# Swapping side chains on a minibinder for ThiS

The starting design is a helical minibinder of 86 residues that finds no reliable resting place on its target, the sulfur carrier protein ThiS from Thermaceae.

Target sequence: MVWLNGEPRPLEGKTLKEVLEEMGVELKGVAVLLNEEAFLGLEVPDRPLRDGDVVEVVALMQGG

Starting binder: SPEMERRLMKRIFKKLGENQARQHAADAQARGIDDAEEIVRRGETVLELLVSWLREDQGVADEFIEAFVKGSAKGMDEFVEEAARQ

In silico complex, binder last:
């Protein structure tokens, strides 16, 4: 299982770009953390996700 | 709490900056640029453009941009030290 925003999901073999597309988020508006490394959504690595990967997707725009 | 959320976002932006610096250095080396000073100079230009984009296009508050810049500086310093040891 891959952990996405705290929930287990069967995402092994998918790339971060594929996951972001499935979530319906614009790449330019998000940051992604993969196992304590942070990437701009436009610059996420291409490697397929593996069992035990931890992914957090956060919006870049912060209103408060 | 709002204060804890703010601290978390600052840590995230600092990590983003660290990784941006590492990605820039790796991309420059992949393009055949081996001069560390040249990589740093190009990195400063890229950073200025990214900061402008974060502030003006993405509406990121200055507090988080400052964290991003600190992270980028840290990542670039690590690159320079590693290059000097090789």
């Amino acid at each position: 299982m891959v952990w996405l925003n705290g929930e287990p999901r069967p995402l092994e073999g998918k790339t971060l770009k594929e996951v972001l597309e499935e979530m319906g988020v614009e790449l330019k508006g998000v940051a992604v953390l993969l196992n304590e490394e942070a990437f701009l959504g436009l610059e996420v690595p291409d490697r397929p996700l593996r069992d035990g990967d931890v992914v957090e997707v956060v919006a870049l725009m912060q209103g408060g | 709490s709002p204060e804890m959320e703010r601290r978390l976002m600052k840590r995230i932006f600092k990590k983003l900056g660290e990784n941006q610096a590492r990605q820039h250095a790796a991309d420059a080396q992949a393009r055949g640029i081996d001069d560390a000073e040249e990589i740093v100079r190009r990195g400063e230009t890229v950073l200025e453009l990214l900061v402008s984009w974060l502030r003006e296009d993405q509406g990121v508050a200055d507090e988080f941009i400052e964290a991003f810049v600190k992270g980028s500086a840290k990542g670039m310093d690590e690159f320079v030290e590693e290059a000097a040891r090789q």

Every structure here is modeled, and every verdict on binding is a prediction from that model, not a measurement. Each mutant is built on, and compared with, the best design so far, called the baseline. Swaps always refer to binder residues.

## 1. L8R

L8R, in helix 1, is expected to help. The arginine forms a salt bridge with target E56, a charge pairing leucine cannot offer, which may anchor the previously unsettled binder. This mutant becomes the baseline.

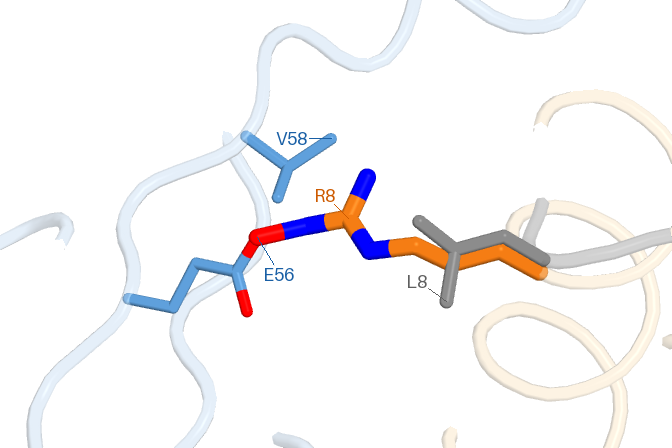
L8R beside target E56 and V58, with the old side chain gray, the new one orange and target residues blue. In every panel, a dashed line is a polar contact in that particular model; some don't hold up in repeat predictions, and the text doesn't count them.

## 2. F13M

Predicted affinity is lower with F13M, in helix 1. Phenylalanine rests against target L60, whereas methionine only grazes it. Binder K15 also loses a hydrogen bond to the backbone of target E36, and binder L16 leaves target A31. The baseline stands.

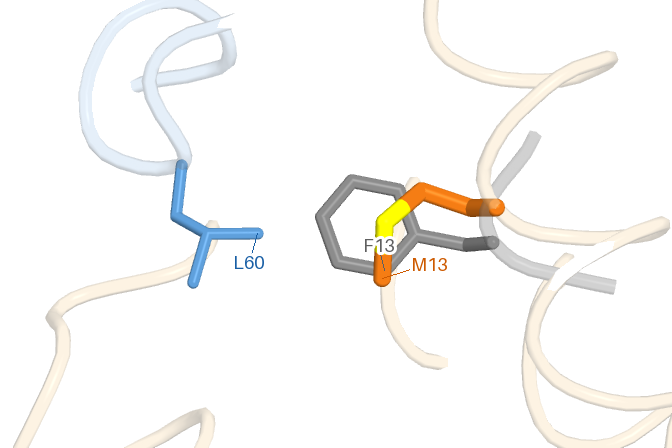
F13M beside target L60.

## 3. N19M and F64R

The calculation disfavors N19M with F64R, so neither is kept. In helix 1, asparagine hydrogen-bonds to the backbone of target A38 and leans on target F39; methionine hardly reaches either. In helix 3, arginine trades contact with target G63 for contact with Q62 and a hydrogen bond to the L60 backbone. The lost A38 bond may be the cost, but the swaps are not separated.

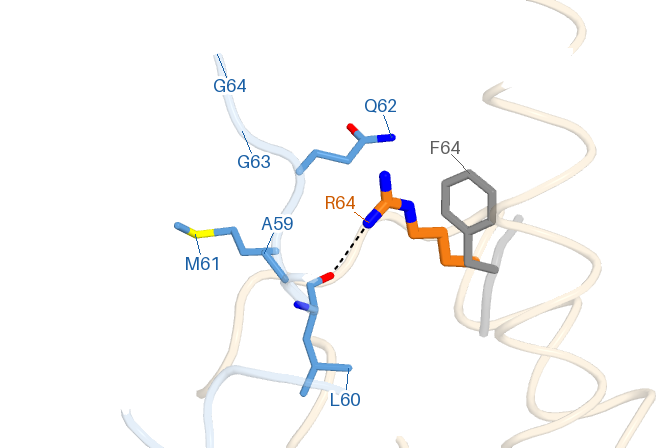
F64R beside target A59 through G64.

## 4. I12L and Q58N

Together, I12L and Q58N are expected to hurt badly, and both are dropped. In the baseline, I12 in helix 1 nestles against target L33 and V58, while Q58 in helix 2 meets target L60. The mutant cannot be placed with confidence. These conservative swaps may spoil a close fit, though either could be responsible.

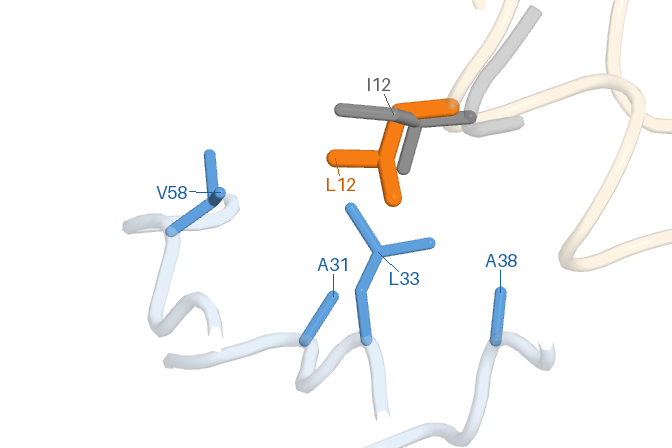
I12L among target A31, L33, A38 and V58.

## 5. Q20K and W53F

Q20K with W53F raises predicted affinity, and both carry forward. In helix 1, glutamine has no steady partner, but lysine makes a salt bridge with target E43. In helix 2, the smaller ring stays against target K28 and exchanges target L60 for L42. Target K28 also gains a salt bridge with binder D57 and contact with binder Q58. The added charge pairs plausibly contribute.

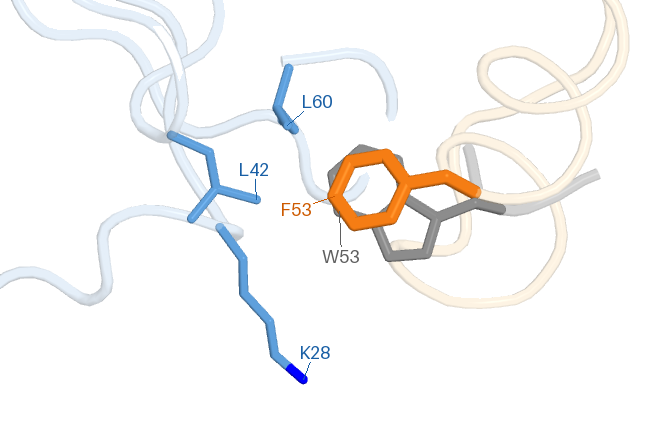
W53F beside target K28, L42 and L60.

## 6. R8T and N19T

R8T plus N19T, both in helix 1, is disfavored by the calculation and set aside. Binder T19 preserves asparagine's hydrogen bond to the backbone of target A38 and packs against that residue. Binder T8, short and uncharged, gives up the salt bridge to target E56 with nothing in return.

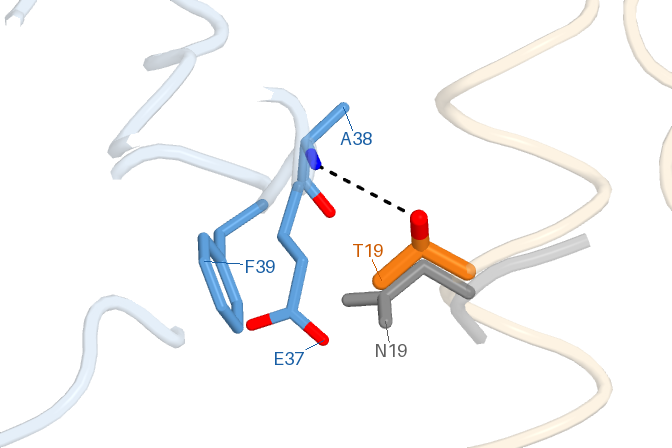
N19T beside target E37, A38 and F39.

## 7. N19T

N19T alone leaves predicted affinity about the same, and the baseline holds. Threonine keeps the backbone bond and lies against target E37, A38 and F39, while binder F53 and Q58 lose touch with target K28. The comparison points to R8T as the liability in mutant 6.

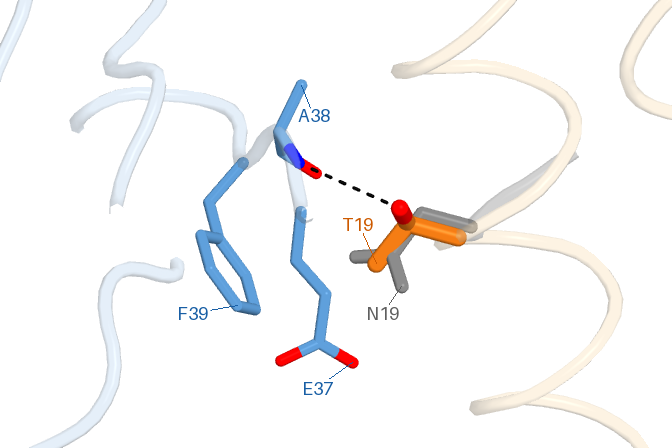
N19T with target E37, A38 and F39.

## 8. F13M and N19T

Combining F13M and N19T gives far higher predicted affinity and a new baseline. Threonine again lies along target E37 to F39, and methionine again only brushes target L60. Binder R8 gains hydrogen bonds to target N5 and the V57 backbone, and binder M9 reaches target L60, although binder F53 leaves target K28.

Only F13M separates this from mutant 7, yet that swap is disfavored in mutant 2, which lacks binder T19, K20 and F53. Perhaps flexible methionine lets helix 1 settle better only in suitable company.

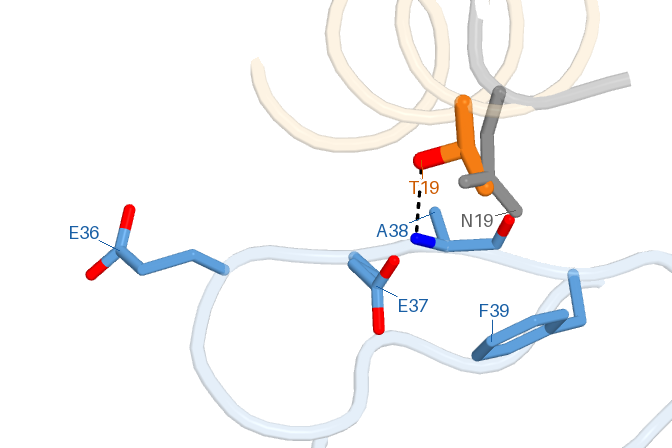
N19T beside target E36 through F39.

## 9. R31A

The calculation is indifferent to R31A, which is not retained. Neither side chain at this helix 1 position holds onto the target, and the lost contact between binder F64 and target G63 appears to cost little.

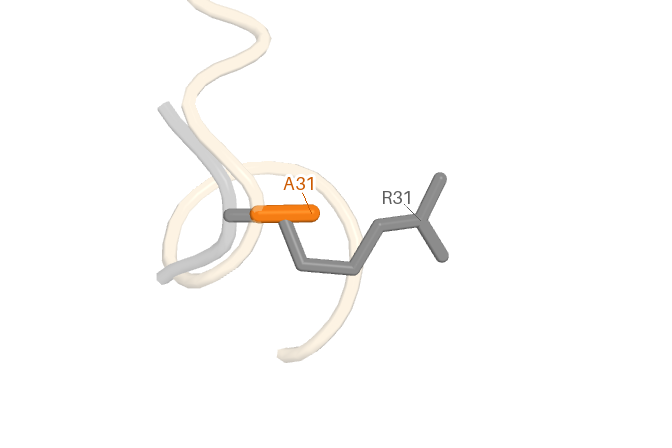
R31A, with no target residue close enough to draw.

## 10. G59L

G59L is strongly disfavored by the calculation and is discarded. The loop glycine just skims target G64; leucine finds no steady partner, and the binder shifts. Binder R8 trades its hydrogen bonds to target N5 and V57 for packing on N5 and E56. Binder M9 leaves target L60, while binder I12 picks up target A31. The loop may need a backbone shape that glycine adopts more easily.

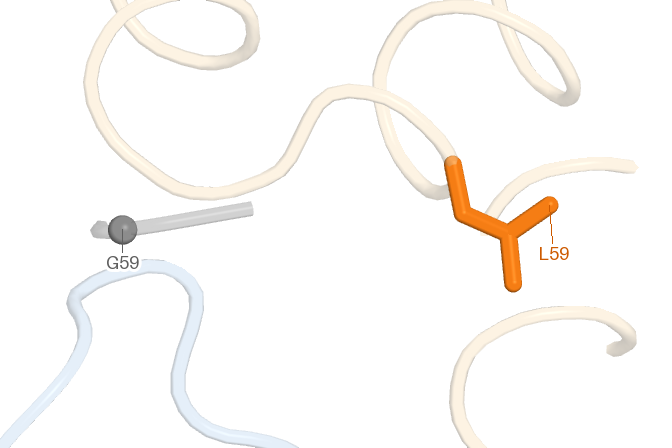
G59L, with the old binder laid onto the new pose and no target residue near enough to draw.

## 11. K20Y

K20Y is expected to hurt, so lysine stays. Tyrosine still reaches target E43 from helix 1, but a hydrogen bond replaces the salt bridge. That bond by itself seems a poor substitute for the charge pair.

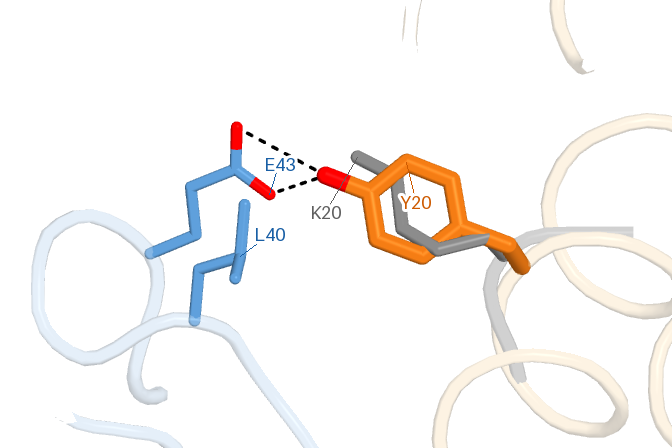
K20Y beside target L40 and E43.

## 12. F68V

The calculation favors F68V, which joins the baseline. Neither residue at this helix 3 position steadily contacts ThiS, but binder M13, L50 and F53 now rest on target L60, L40 and K28, respectively. The effect looks indirect, possibly because a smaller side chain lets the helices repack.

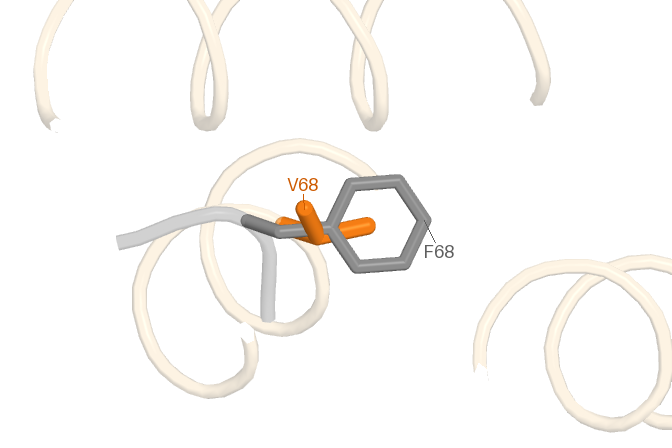
F68V, with no target residue close enough to draw.

## 13. Q23W and F64Q

With Q23W and F64Q, predicted affinity is much lower, and the pair is rejected. Beforehand, Q23 in helix 1 only grazes target F39, and F64 in helix 3 has no lasting target contact. Afterward, no dependable pose emerges. These sparse contacts do not explain the drop.

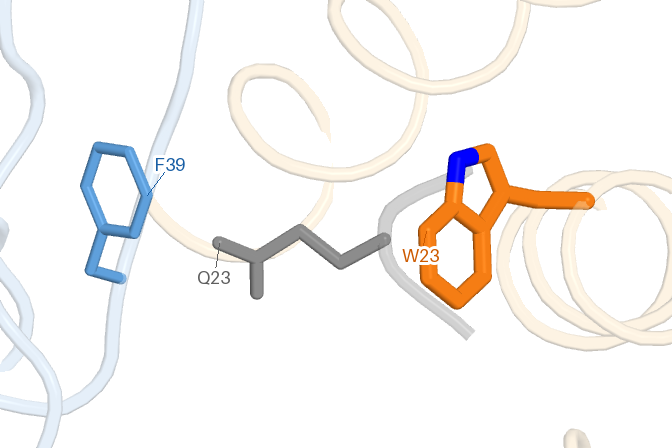
Q23W near target F39, with the mutant laid onto the earlier design's pose.

## 14. K20Y and Q23I

K20Y with Q23I is expected neither to help nor to hurt, leaving the baseline in place. Tyrosine loses lysine's salt bridge but packs against target F39 and E43 and hydrogen-bonds to E43 and the L40 backbone. Isoleucine, like glutamine, scarcely meets target F39. Tyrosine's extra contacts may compensate here, though both Q23I and F68V distinguish this from mutant 11.

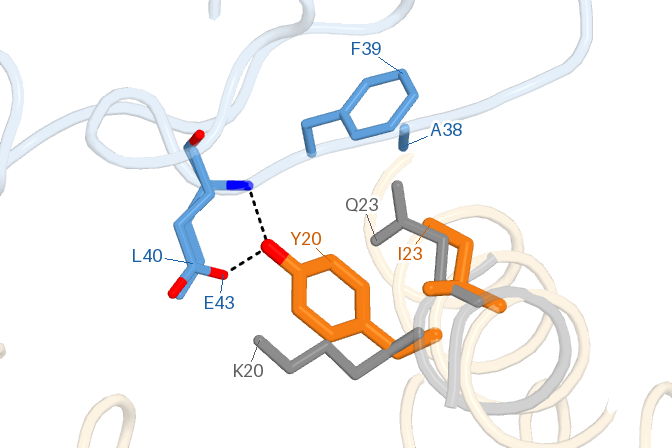
K20Y and Q23I beside target A38, F39, L40 and E43.

## 15. R8N and F64T

R8N with F64T makes little difference to predicted affinity, and neither carries forward. Asparagine replaces arginine's links to target N5, E56 and V57 with a hydrogen bond to E56. Binder position 64 has no steady partner either way. Set beside R8T, this suggests that keeping a polar link to target E56 is what matters.

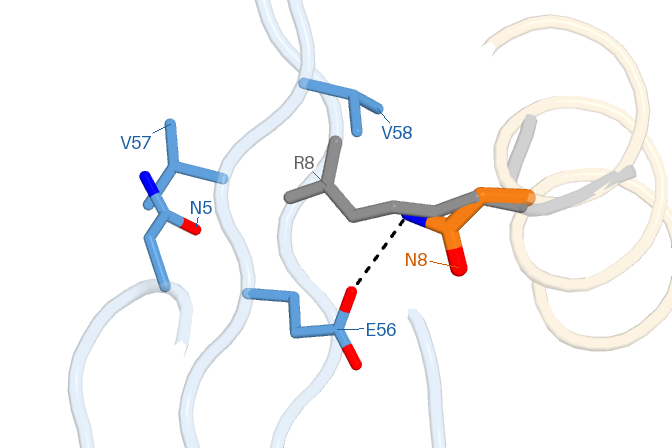
R8N beside target N5, E56, V57 and V58.

## 16. K15Y

K15Y, in helix 1, comes out roughly even in the calculation and is not adopted. Lysine lies against target L33 and forms a salt bridge with target E36; tyrosine packs against both. The ring's broad surface may offset the lost charge pair.

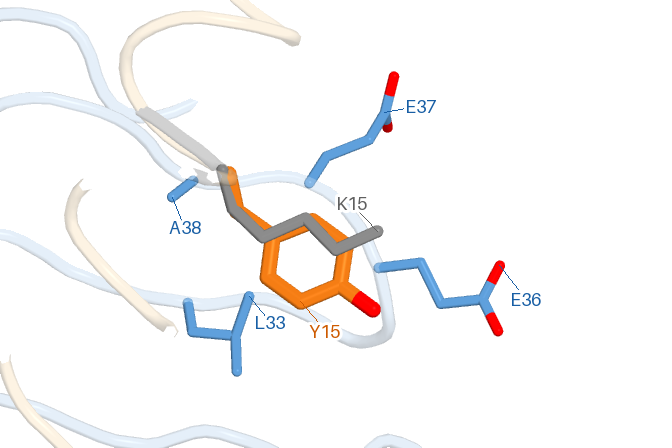
K15Y beside target L33, E36, E37 and A38.

## What ThiS wants from a binder

The best design is mutant 12, carrying L8R, F13M, N19T, Q20K, W53F and F68V. Its modeled interface is confident, and its predicted affinity is far higher than the starting design's.

Final binder: SPEMERRRMKRIMKKLGETKARQHAADAQARGIDDAEEIVRRGETVLELLVSFLREDQGVADEFIEAVVKGSAKGMDEFVEEAARQ

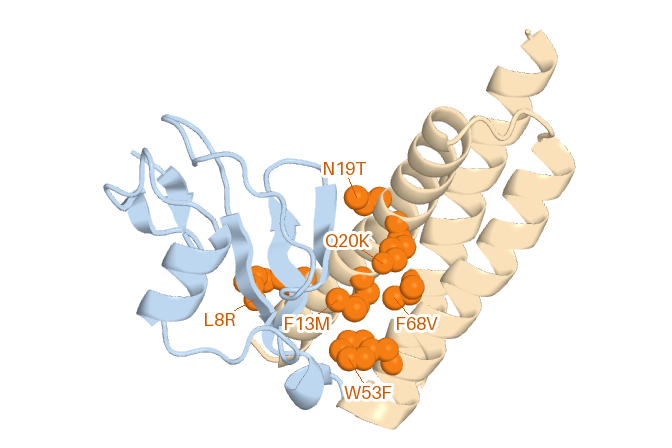
The final complex, with the target pale blue, the binder pale orange and side chains that differ from the start as orange spheres.

The predictions favor a hydrophobic center, supplied largely by helix 1. Binder M9, I12, M13 and L16 cover target L33, A38, F39, L40, V58 and L60. From helix 2 and the following loop, binder L50 and F53 rest on target L40, while binder L54, Q58 and V60 gather around target L60.

Around that center, they favor side chains able to reach the target's acidic residues: binder R8 and R11 for target E56, binder K15 for target E36, and binder K20 for target E43. Neutral replacements at positions 8, 15 and 20 can break even in some backgrounds when they retain hydrogen bonding or add packing. Binder position 19 suits a small polar residue that bonds to the backbone of target A38, with threonine favored alongside binder M13. Away from the interface, valine is preferred to phenylalanine at binder position 68.

The calculations argue against losing the link to target E56, putting leucine in place of binder G59, and making the paired swaps N19M with F64R, I12L with Q58N, or Q23W with F64Q.